Client: How does a small protein grip a helical surface where greasy side chains are interspersed with charged ones? My target is a rubrerythrin diiron-binding domain-containing protein from Thermoprotei.

Target: MGVNIQELRELIGKALEVEEKAVDSYLHAIRILKLQGIETEDLERIVKKVAIETLIHRELMKGVLKAYEEAVKKESEVSREIEELQPSARERAIIVKLLREHIVIESEMIDVYRRIAQEVPYFVLKELAEALAKNEERHHELLSQLVRKYEET

Starting binder, with two helices: SREGDAMTDEQFDARESELESVLEELELYERGERGSADPVIVSFALIAVRAARRDLAEVRRALRRARR

Folding the sequences together gives this model.
């Protein structure tokens, strides 16, 4: 595996921890200001938004890391099964056709994510949709490379 | 904090420094300077950290306004 997933997981965990501790500090700050008789309505509105975004970050990263781990496990199993198979020229042609169909779907998904990014009202979700579009672009490139590789052999 | 003060400038600076350090490390992964990493994972992490930095600045400003 070319990815140092454990080191990256620890770094992401640190970022989430910093962010979550910050939210706790913001909530504490609001409590202190209220005890001092200071009006905090605007600050409360902002901190509520930040707390929600922080929860979204935690859940998204948890899901992404879990999905990645499962995908890598599945990919390794599939690669070994394919390596043990000796596909005929006809079977390779079918595989290329299926891959080309997926490349079209990947291109359509890129457009969908970019449209979502333009339409959603929350900044964090706009950034997420843009990141998902970049992810589909990466998948599109990888599939295109694989198709070229199969056609060359 | 100072005598029960809600987050001091020093505390905000410390949080900013922690986030900047993480951001710099994630950017090394993005540039390929720290080994190979899945660009999707790195992208989502960068989104979260950049949002956290922006939120920190926004809260800092709102806190200053409330104290005034």
């Amino acid at each position: 595996m070319g990815v140092n997933i454990q080191e990256l997981r620890e770094l992401i965990g640190k970022a989430l921890e910093v962010e979550e501790k910050a939210v706790d500090s913001y909530l504490h700050a609001i409590r202190i200001l209220k005890l001092q008789g200071i009006e905090t309505e605007d600050l409360e509105r902002i901190v509520k938004k930040v707390a929600i975004e922080t929860l979204i970050h935690r859940e998204l990263m948890k899901g992404v890391l879990k999905a990645y781990e499962e995908a890598v496990k599945k990919e390794s199993e599939v690669s070994r099964e394919i390596e043990e198979l000796q596909p005929s020229a006809r079977e390779r042609a079918i595989i290329v056709k299926l891959l080309r169909e997926h490349i079209v779907i990947e291109s359509e998904m890129i457009d969908v994510y970019r449209r979502i990014a333009q339409e959603v009202p929350y900044f964090v979700l706009k950034e997420l949709a843009e990141a998902l579009a970049k992810n589909e672009e990466r998948h599109h490139e990888l599939l295109s490379q694989l198709v070229r590789k199969y056609e060359e052999t | 904090s100072r005598e029960g003060d809600a987050m001091t400038d020093e505390q905000f600076d410390a949080r900013e420094s922690e986030l900047e350090s993480v951001l710099e490390e994630l950017e090394l992964y993005e540039r390929g300077e720290r080994g190979s990493a899945d660009p999707v994972i790195v992208s989502f992490a960068l989104i979260a950290v950049r949002a956290a930095r922006r939120d920190l600045a926004e809260v800092r400003r709102a806190l200053r306004r409330a104290r005034r």

Consultant: It has to cover the greasy parts without stranding the charges. Every structure and binding effect here is a model's plausible guess, not a measurement. We compare each mutant with the template, the best binder so far.

Client: Take Met7→Leu and Ala48→Ile. Binder Met7, in the opening loop, touches target Ser25 and Tyr26; Ala48, in the second helix, touches target His57.

Consultant: The mutant comes out ahead in the prediction and becomes the template. Leu7 adds target Ala29, and Ile48 adds target Leu60 and Met61. Either may help by burying more nonpolar surface.

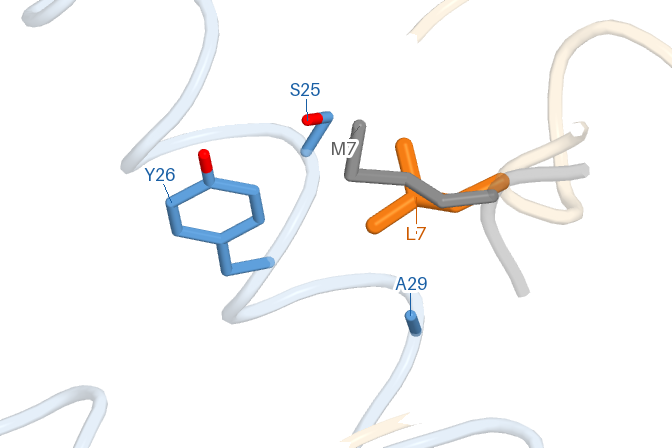
Met7→Leu by target Ser25, Tyr26 and Ala29, with the old side chain gray, the new one orange and target residues blue. Here and below, any dashes link polar atoms that lie close in one sampled model; a bond that most other predictions lack is treated as absent in the text.

Client: What about Tyr29→Ile, Ala51→Leu, Leu56→Phe and Ala66→Ser? Binder Tyr29 hydrogen-bonds to target Glu7 and touches Leu8 and Leu11. Ala51 meets target Val124; the other two only graze the target.

Consultant: It falls far behind in the prediction, with no reliable placement. Losing the tyrosine's hydrogen bond is one suspect, crowding by Leu51 another.

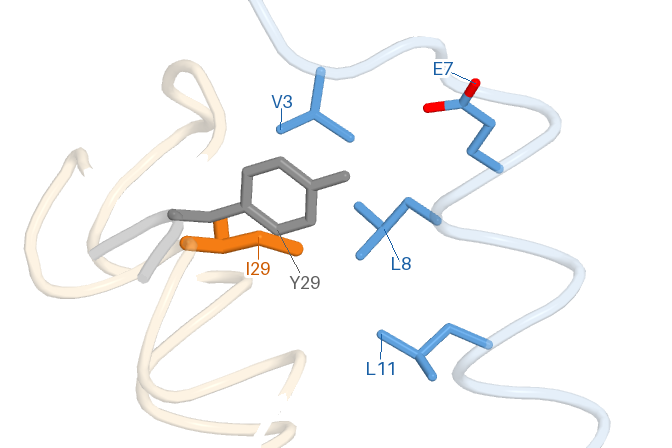
Tyr29→Ile near target Glu7, Leu8 and Leu11.

Client: And Ala37→Phe with Phe44→Tyr? The binder's loop alanine touches target Val3, and its phenylalanine lies against target Val64, Leu128 and Leu132.

Consultant: The pair is predicted to be harmless, and the template stays. Phe37 shifts to target Asn4, Ile5 and Leu8, while Tyr44 trades Leu132 for Ala131. These look like even exchanges.

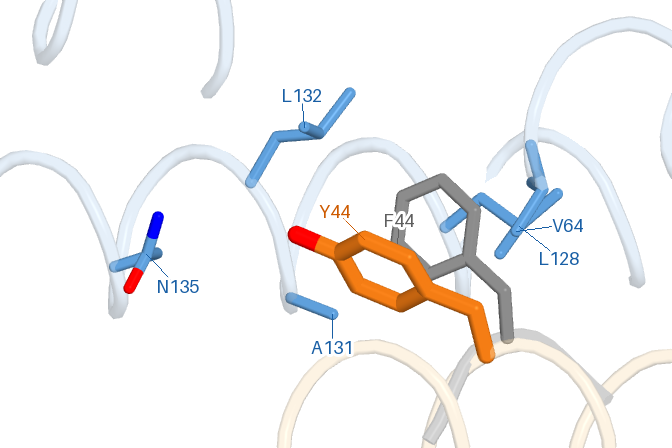
Phe44→Tyr among target Val64, Leu128, Ala131 and Leu132.

Client: Consider Glu25→Gln, Tyr29→Phe, Ile47→Glu and Leu63→Arg. Binder Glu25 touches target Leu11, Tyr29 bonds to target Glu7, Ile47 meets target Glu127 and Leu128, and Leu63 meets target Leu43.

Consultant: This mutant underperforms badly in silico, and its position on the target is uncertain. Phenylalanine lacks the bonding hydroxyl, Glu47 could repel target Glu127, and Arg63 brings charge to a greasy contact. Any could be responsible.

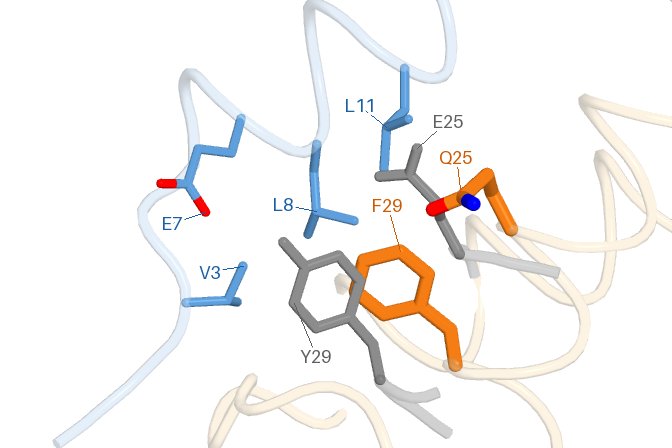
Tyr29→Phe and Glu25→Gln, overlaid on the template's pose, near target Glu7, Leu8 and Leu11.

Client: How about Leu26→Arg, Ser36→Asp, Phe44→His and Asp55→Glu? Binder Leu26 brushes target Leu8 and Leu11, Ser36 has a backbone hydrogen bond with target Val3, and Phe44 covers target Val64, Leu128 and Leu132. Asp55 touches target Val50, near Glu19 and Glu53.

Consultant: They are predicted to be very harmful, leaving no trustworthy pose. Arginine and histidine may suit their greasy surroundings poorly, and the longer acid may approach the target's glutamates too closely.

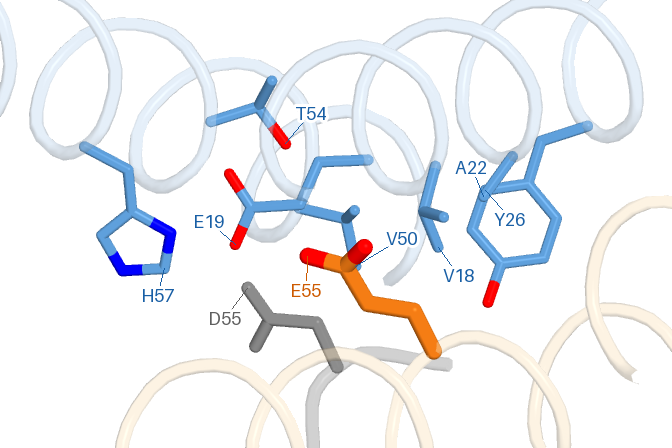
Asp55→Glu near target Glu19, Val50 and His57.

Client: What of Val22→Ile, Ser36→Pro, Asp38→Pro and Ala51→Ser? Binder Val22 meets target Leu11, Lys14 and Ala15. Ser36 bonds to target Val3, Asp38 touches target Tyr68, and Ala51 touches target Val124.

Consultant: This one is predicted to bind more tightly, so all four carry forward. Ile22 keeps the same partners. Pro36 rests against target Val3 without the hydrogen bond, Pro38 adds target Val3 and Ile5, and Ser51 hydrogen-bonds to target His57. A stiffer, greasier loop and the new bond may both contribute.

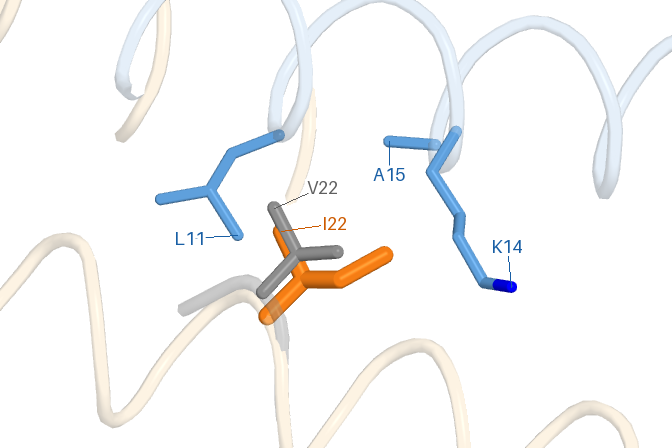
Val22→Ile against target Leu11, Lys14 and Ala15.

Client: Now Phe44→Val and Arg54→Met. Binder Phe44 currently touches target Met61, Val64, Leu128 and Leu132; Arg54 touches target Phe123 and forms a salt bridge with Glu127.

Consultant: The prediction is about level, so the template stands. Val44 meets target Leu60, Met61 and Val64, and Met54 keeps Phe123. Neither the ring nor that salt bridge seems essential.

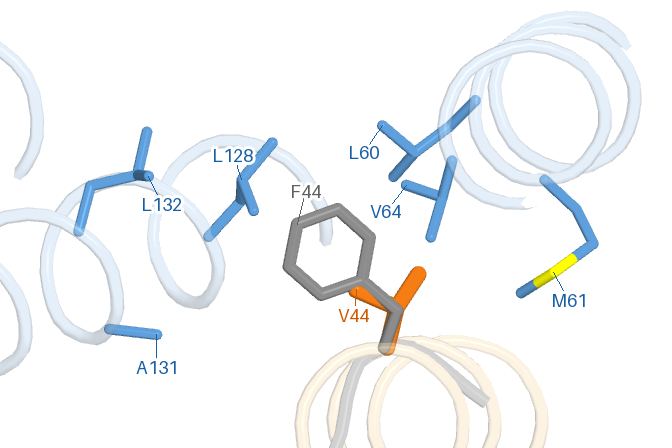
Phe44→Val near target Leu60, Met61 and Val64.

Client: And Gln11→Trp, Glu16→Asp, Glu18→Lys and Phe44→Ala? Binder Gln11 and Glu16 have no lasting target partner, Glu18 touches target Val18, and Phe44 sits as before.

Consultant: The mutant outperforms the template in silico and replaces it. Trp11 lies across target Ala22, Ser25 and Tyr26, though binder Arg15 loses its hold on the first two. Asp16 stays free, Lys18 keeps target Val18, and Ala44 retains target Met61 and Val64. The tryptophan's broad face is a plausible cause, but it is never tested alone.

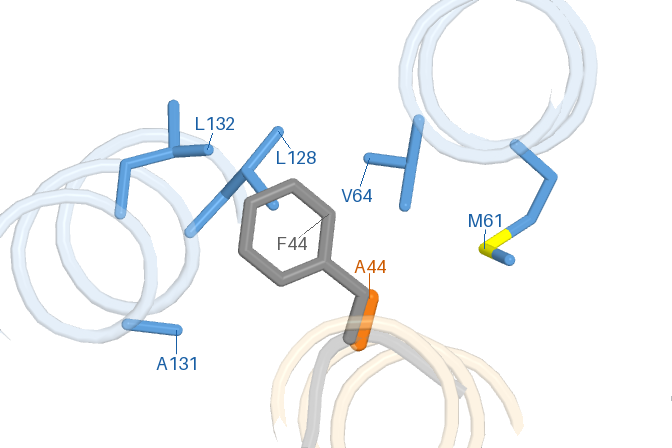
Phe44→Ala near target Met61, Val64, Leu128 and Leu132.

Client: What happens with Arg2→Lys, Leu26→His, Arg54→His and Asp55→Gln? Binder Arg2 is free, Leu26 touches target Leu11, Arg54 skims target Phe123, and Asp55 meets target Val50 beside the glutamates.

Consultant: Binding is predicted to be much weaker. Lys2 and His54 have no steady partners, and Gln55 gains a hydrogen bond to target Glu53. His26 still touches target Leu11, but binder Tyr29 and Arg34 both release target Glu7. Histidine may unsettle that end of the interface, outweighing any relief of repulsion.

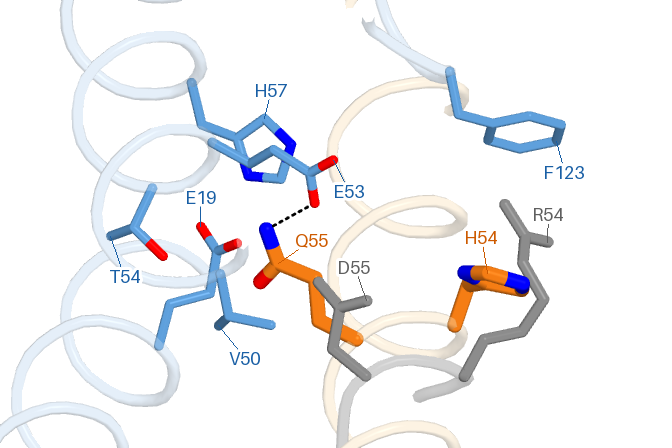
Asp55→Gln and Arg54→His near target Val50, Glu53 and Phe123.

Client: Take Val40→Tyr and Ala45→Met. Binder Val40 grazes target Val64, Leu132 and Asn135; Ala45 touches target Ile12.

Consultant: They leave the prediction essentially unchanged and are not kept. Tyr40 meets target Val64 and Tyr68, and Met45 adds target Leu8 and Met61. Both of the binder's loop prolines lose contacts, perhaps cancelling the gain.

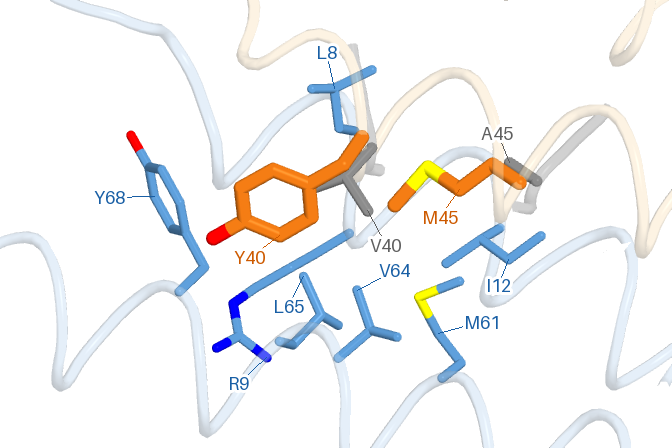
Ala45→Met and Val40→Tyr near target Leu8, Ile12, Met61, Val64 and Tyr68.

Client: How do Phe12→Asp, Arg15→Met, Leu26→Met and Val40→Ala fare? In that order, the old residues touch target Tyr26, Val18, Leu11 and, lightly, the patch around Val64.

Consultant: They come out behind in the prediction. Asp12 hydrogen-bonds to target Tyr26, Met15 keeps Val18, Met26 adds Ile12, and Ala40 loses contact. A hydrogen bond may be poor compensation for ring-against-ring contact.

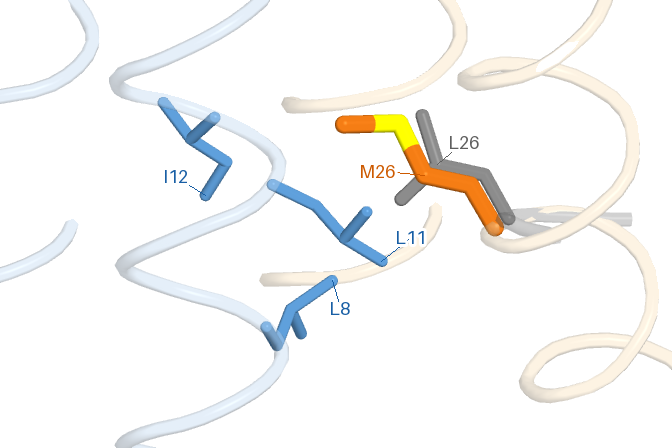
Leu26→Met by target Leu8, Leu11 and Ile12.

Client: What about Leu26→Phe, Pro36→Ala, Ala45→Phe and Ala52→Tyr? These currently touch target Leu11, Val3, Ile12 and Glu19, respectively.

Consultant: The set is predicted to be harmful. Phe26 adds target Leu8, Phe45 adds target Met61 and Val64, and Tyr52 hydrogen-bonds to the backbone of target Val18 and Glu19. But Ala36 leaves target Val3, and binder Arg15 and Leu19 lose their contacts. The rings may wedge the first helix away.

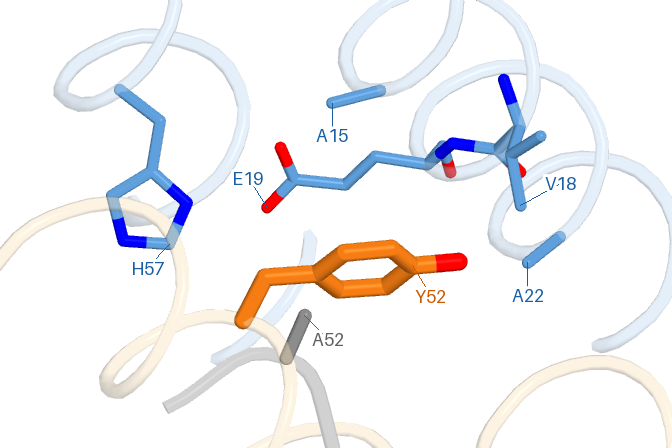
Ala52→Tyr by target Ala15, Val18 and Glu19.

Client: And Leu19→Phe with Glu58→Arg? Binder Leu19 covers target Ala15 and Val18; Glu58 touches target Ile46 and forms a salt bridge with Lys49.

Consultant: In silico it is roughly a tie, and the template remains. Phe19 adds target Glu19, while Arg58 faces the like charge of target Lys49. A gain may offset a loss, or both may matter little.

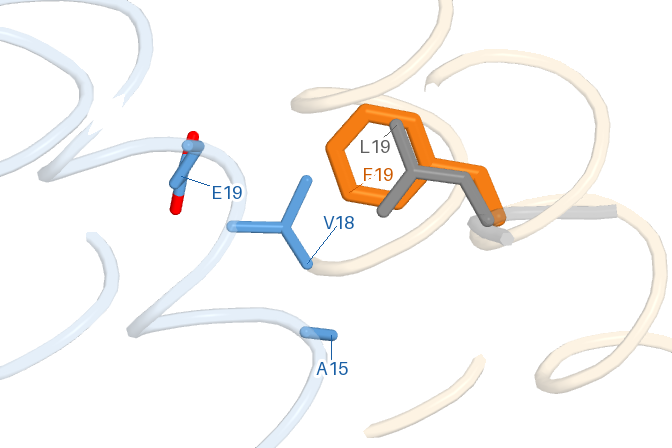
Leu19→Phe against target Ala15, Val18 and Glu19.

Client: Consider Phe12→Leu and Pro38→Trp. Binder Phe12 rests on target Tyr26, and Pro38 on target Val3, Ile5 and Tyr68.

Consultant: This mutant is predicted to bind more weakly. Leu12 keeps target Tyr26, but binder Trp11 loses it. Trp38 retains only target Tyr68, and binder Pro36 slips off target Val3. Either the aromatic cluster or the loop's fit could be what suffers.

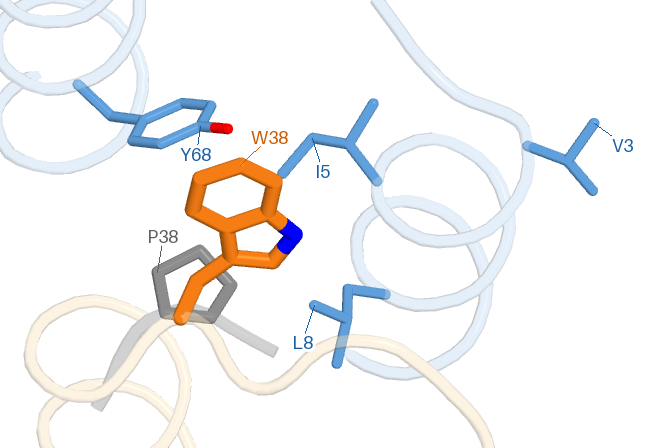
Pro38→Trp near target Val3, Ile5 and Tyr68.

Client: What of Glu3→Gln, Glu25→Ile, Ala44→Leu and Ile47→Arg? Binder Glu3 is free, Glu25 touches target Leu11, Ala44 meets target Met61 and Val64, and Ile47 meets target Val124 and Glu127.

Consultant: Together they are predicted to be harmless, but are not adopted. Gln3 stays free, and Ile25 and Leu44 keep the same partners. Arg47 forms a salt bridge with target Glu127 but leaves Val124, and binder Ser51 loses its hydrogen bond, possibly an even trade.

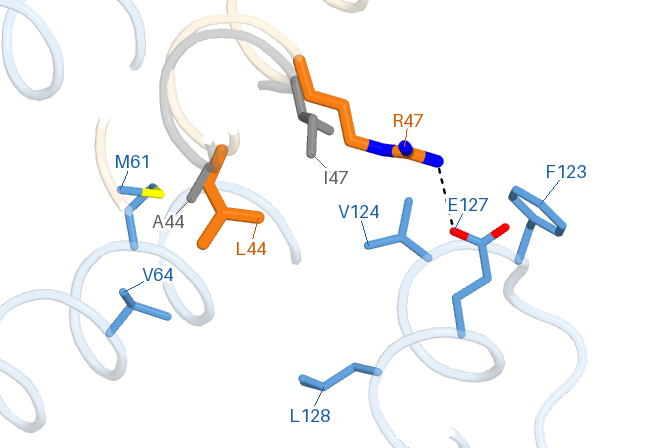
Ala44→Leu and Ile47→Arg near target Met61, Val64, Val124 and Glu127.

Client: How about Val40→Tyr with Arg65→Tyr? Binder Val40 skims target Val64, Leu132 and Asn135; Arg65 forms a salt bridge with target Asp42.

Consultant: Predicted binding hardly moves, so the template holds. Tyr40 settles against target Asn135, and Tyr65 only brushes target Asp42. That peripheral salt bridge seems dispensable.

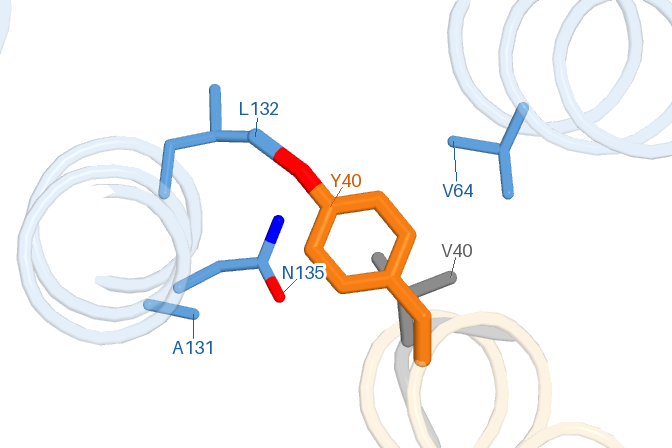
Val40→Tyr near target Val64, Leu132 and Asn135.

Client: And Glu3→Gln with Val42→Leu? Binder Glu3 has no steady partner, and Val42 touches target Leu8.

Consultant: They make no real difference in silico. Gln3 remains free and Leu42 only grazes target Leu8, so the extra length apparently buys nothing.

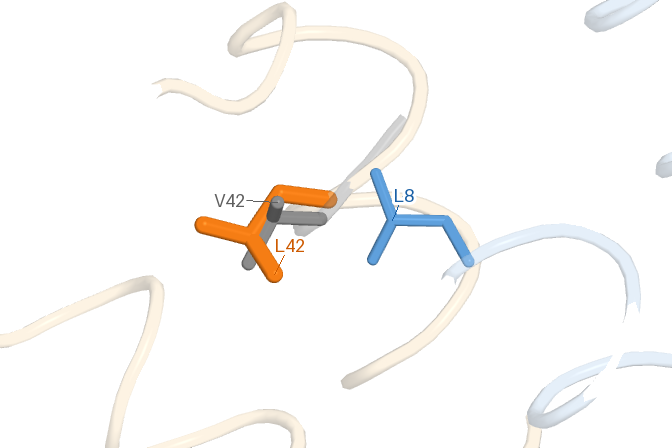
Val42→Leu beside target Leu8.

Client: Which design is best overall?

Consultant: The template carrying Met7→Leu, Gln11→Trp, Glu16→Asp, Glu18→Lys, Val22→Ile, Ser36→Pro, Asp38→Pro, Phe44→Ala, Ala48→Ile and Ala51→Ser. It comes out far ahead of the start in the prediction, with a confidently modelled interface.

Its sequence: SREGDALTDEWFDARDSKLESILEELELYERGERGPAPPVIVSAALIIVRSARRDLAEVRRALRRARR

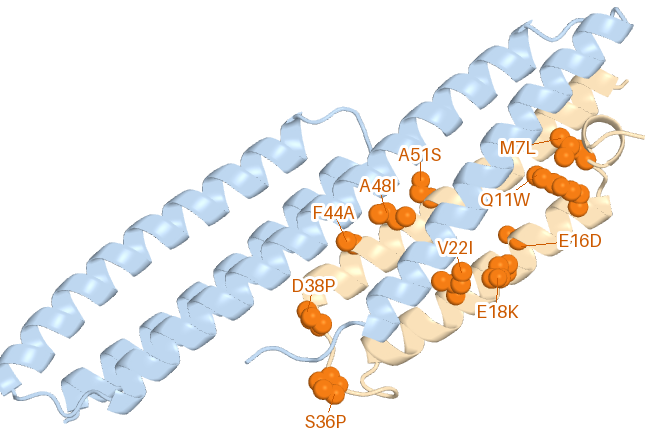
The final complex, with the target pale blue, the binder pale orange and side chains that differ from the start as orange spheres.

Client: So what does this target want?

Consultant: The predictions favor nonpolar coverage with a few well-placed polar groups, though replacements made in groups leave individual credit uncertain. Around target Tyr26, they favor binder Leu7 and the aromatic Trp11 and Phe12. Target Leu11 suits the aliphatic Ile22 and Leu26, and target Glu7 pairs with Tyr29 and Arg34. Target Val3, Ile5 and Tyr68 suit loop prolines at 36 and 38, with Ile41 alongside. Near target His57 and Met61, binder Ile48 and a small hydrogen-bonding Ser51 are favored. Binder position 44 tolerates sizes from alanine to tyrosine, and the salt bridges from 54, 58 and 65 appear negotiable.

The predictions argue against disturbing the contacts with target Glu7 or crowding the interface with several large rings at once. Every mutant replacing binder Phe12, Leu26, Tyr29 or Asp55 falls behind, so those are best kept, even Asp55 with its acidic neighbors.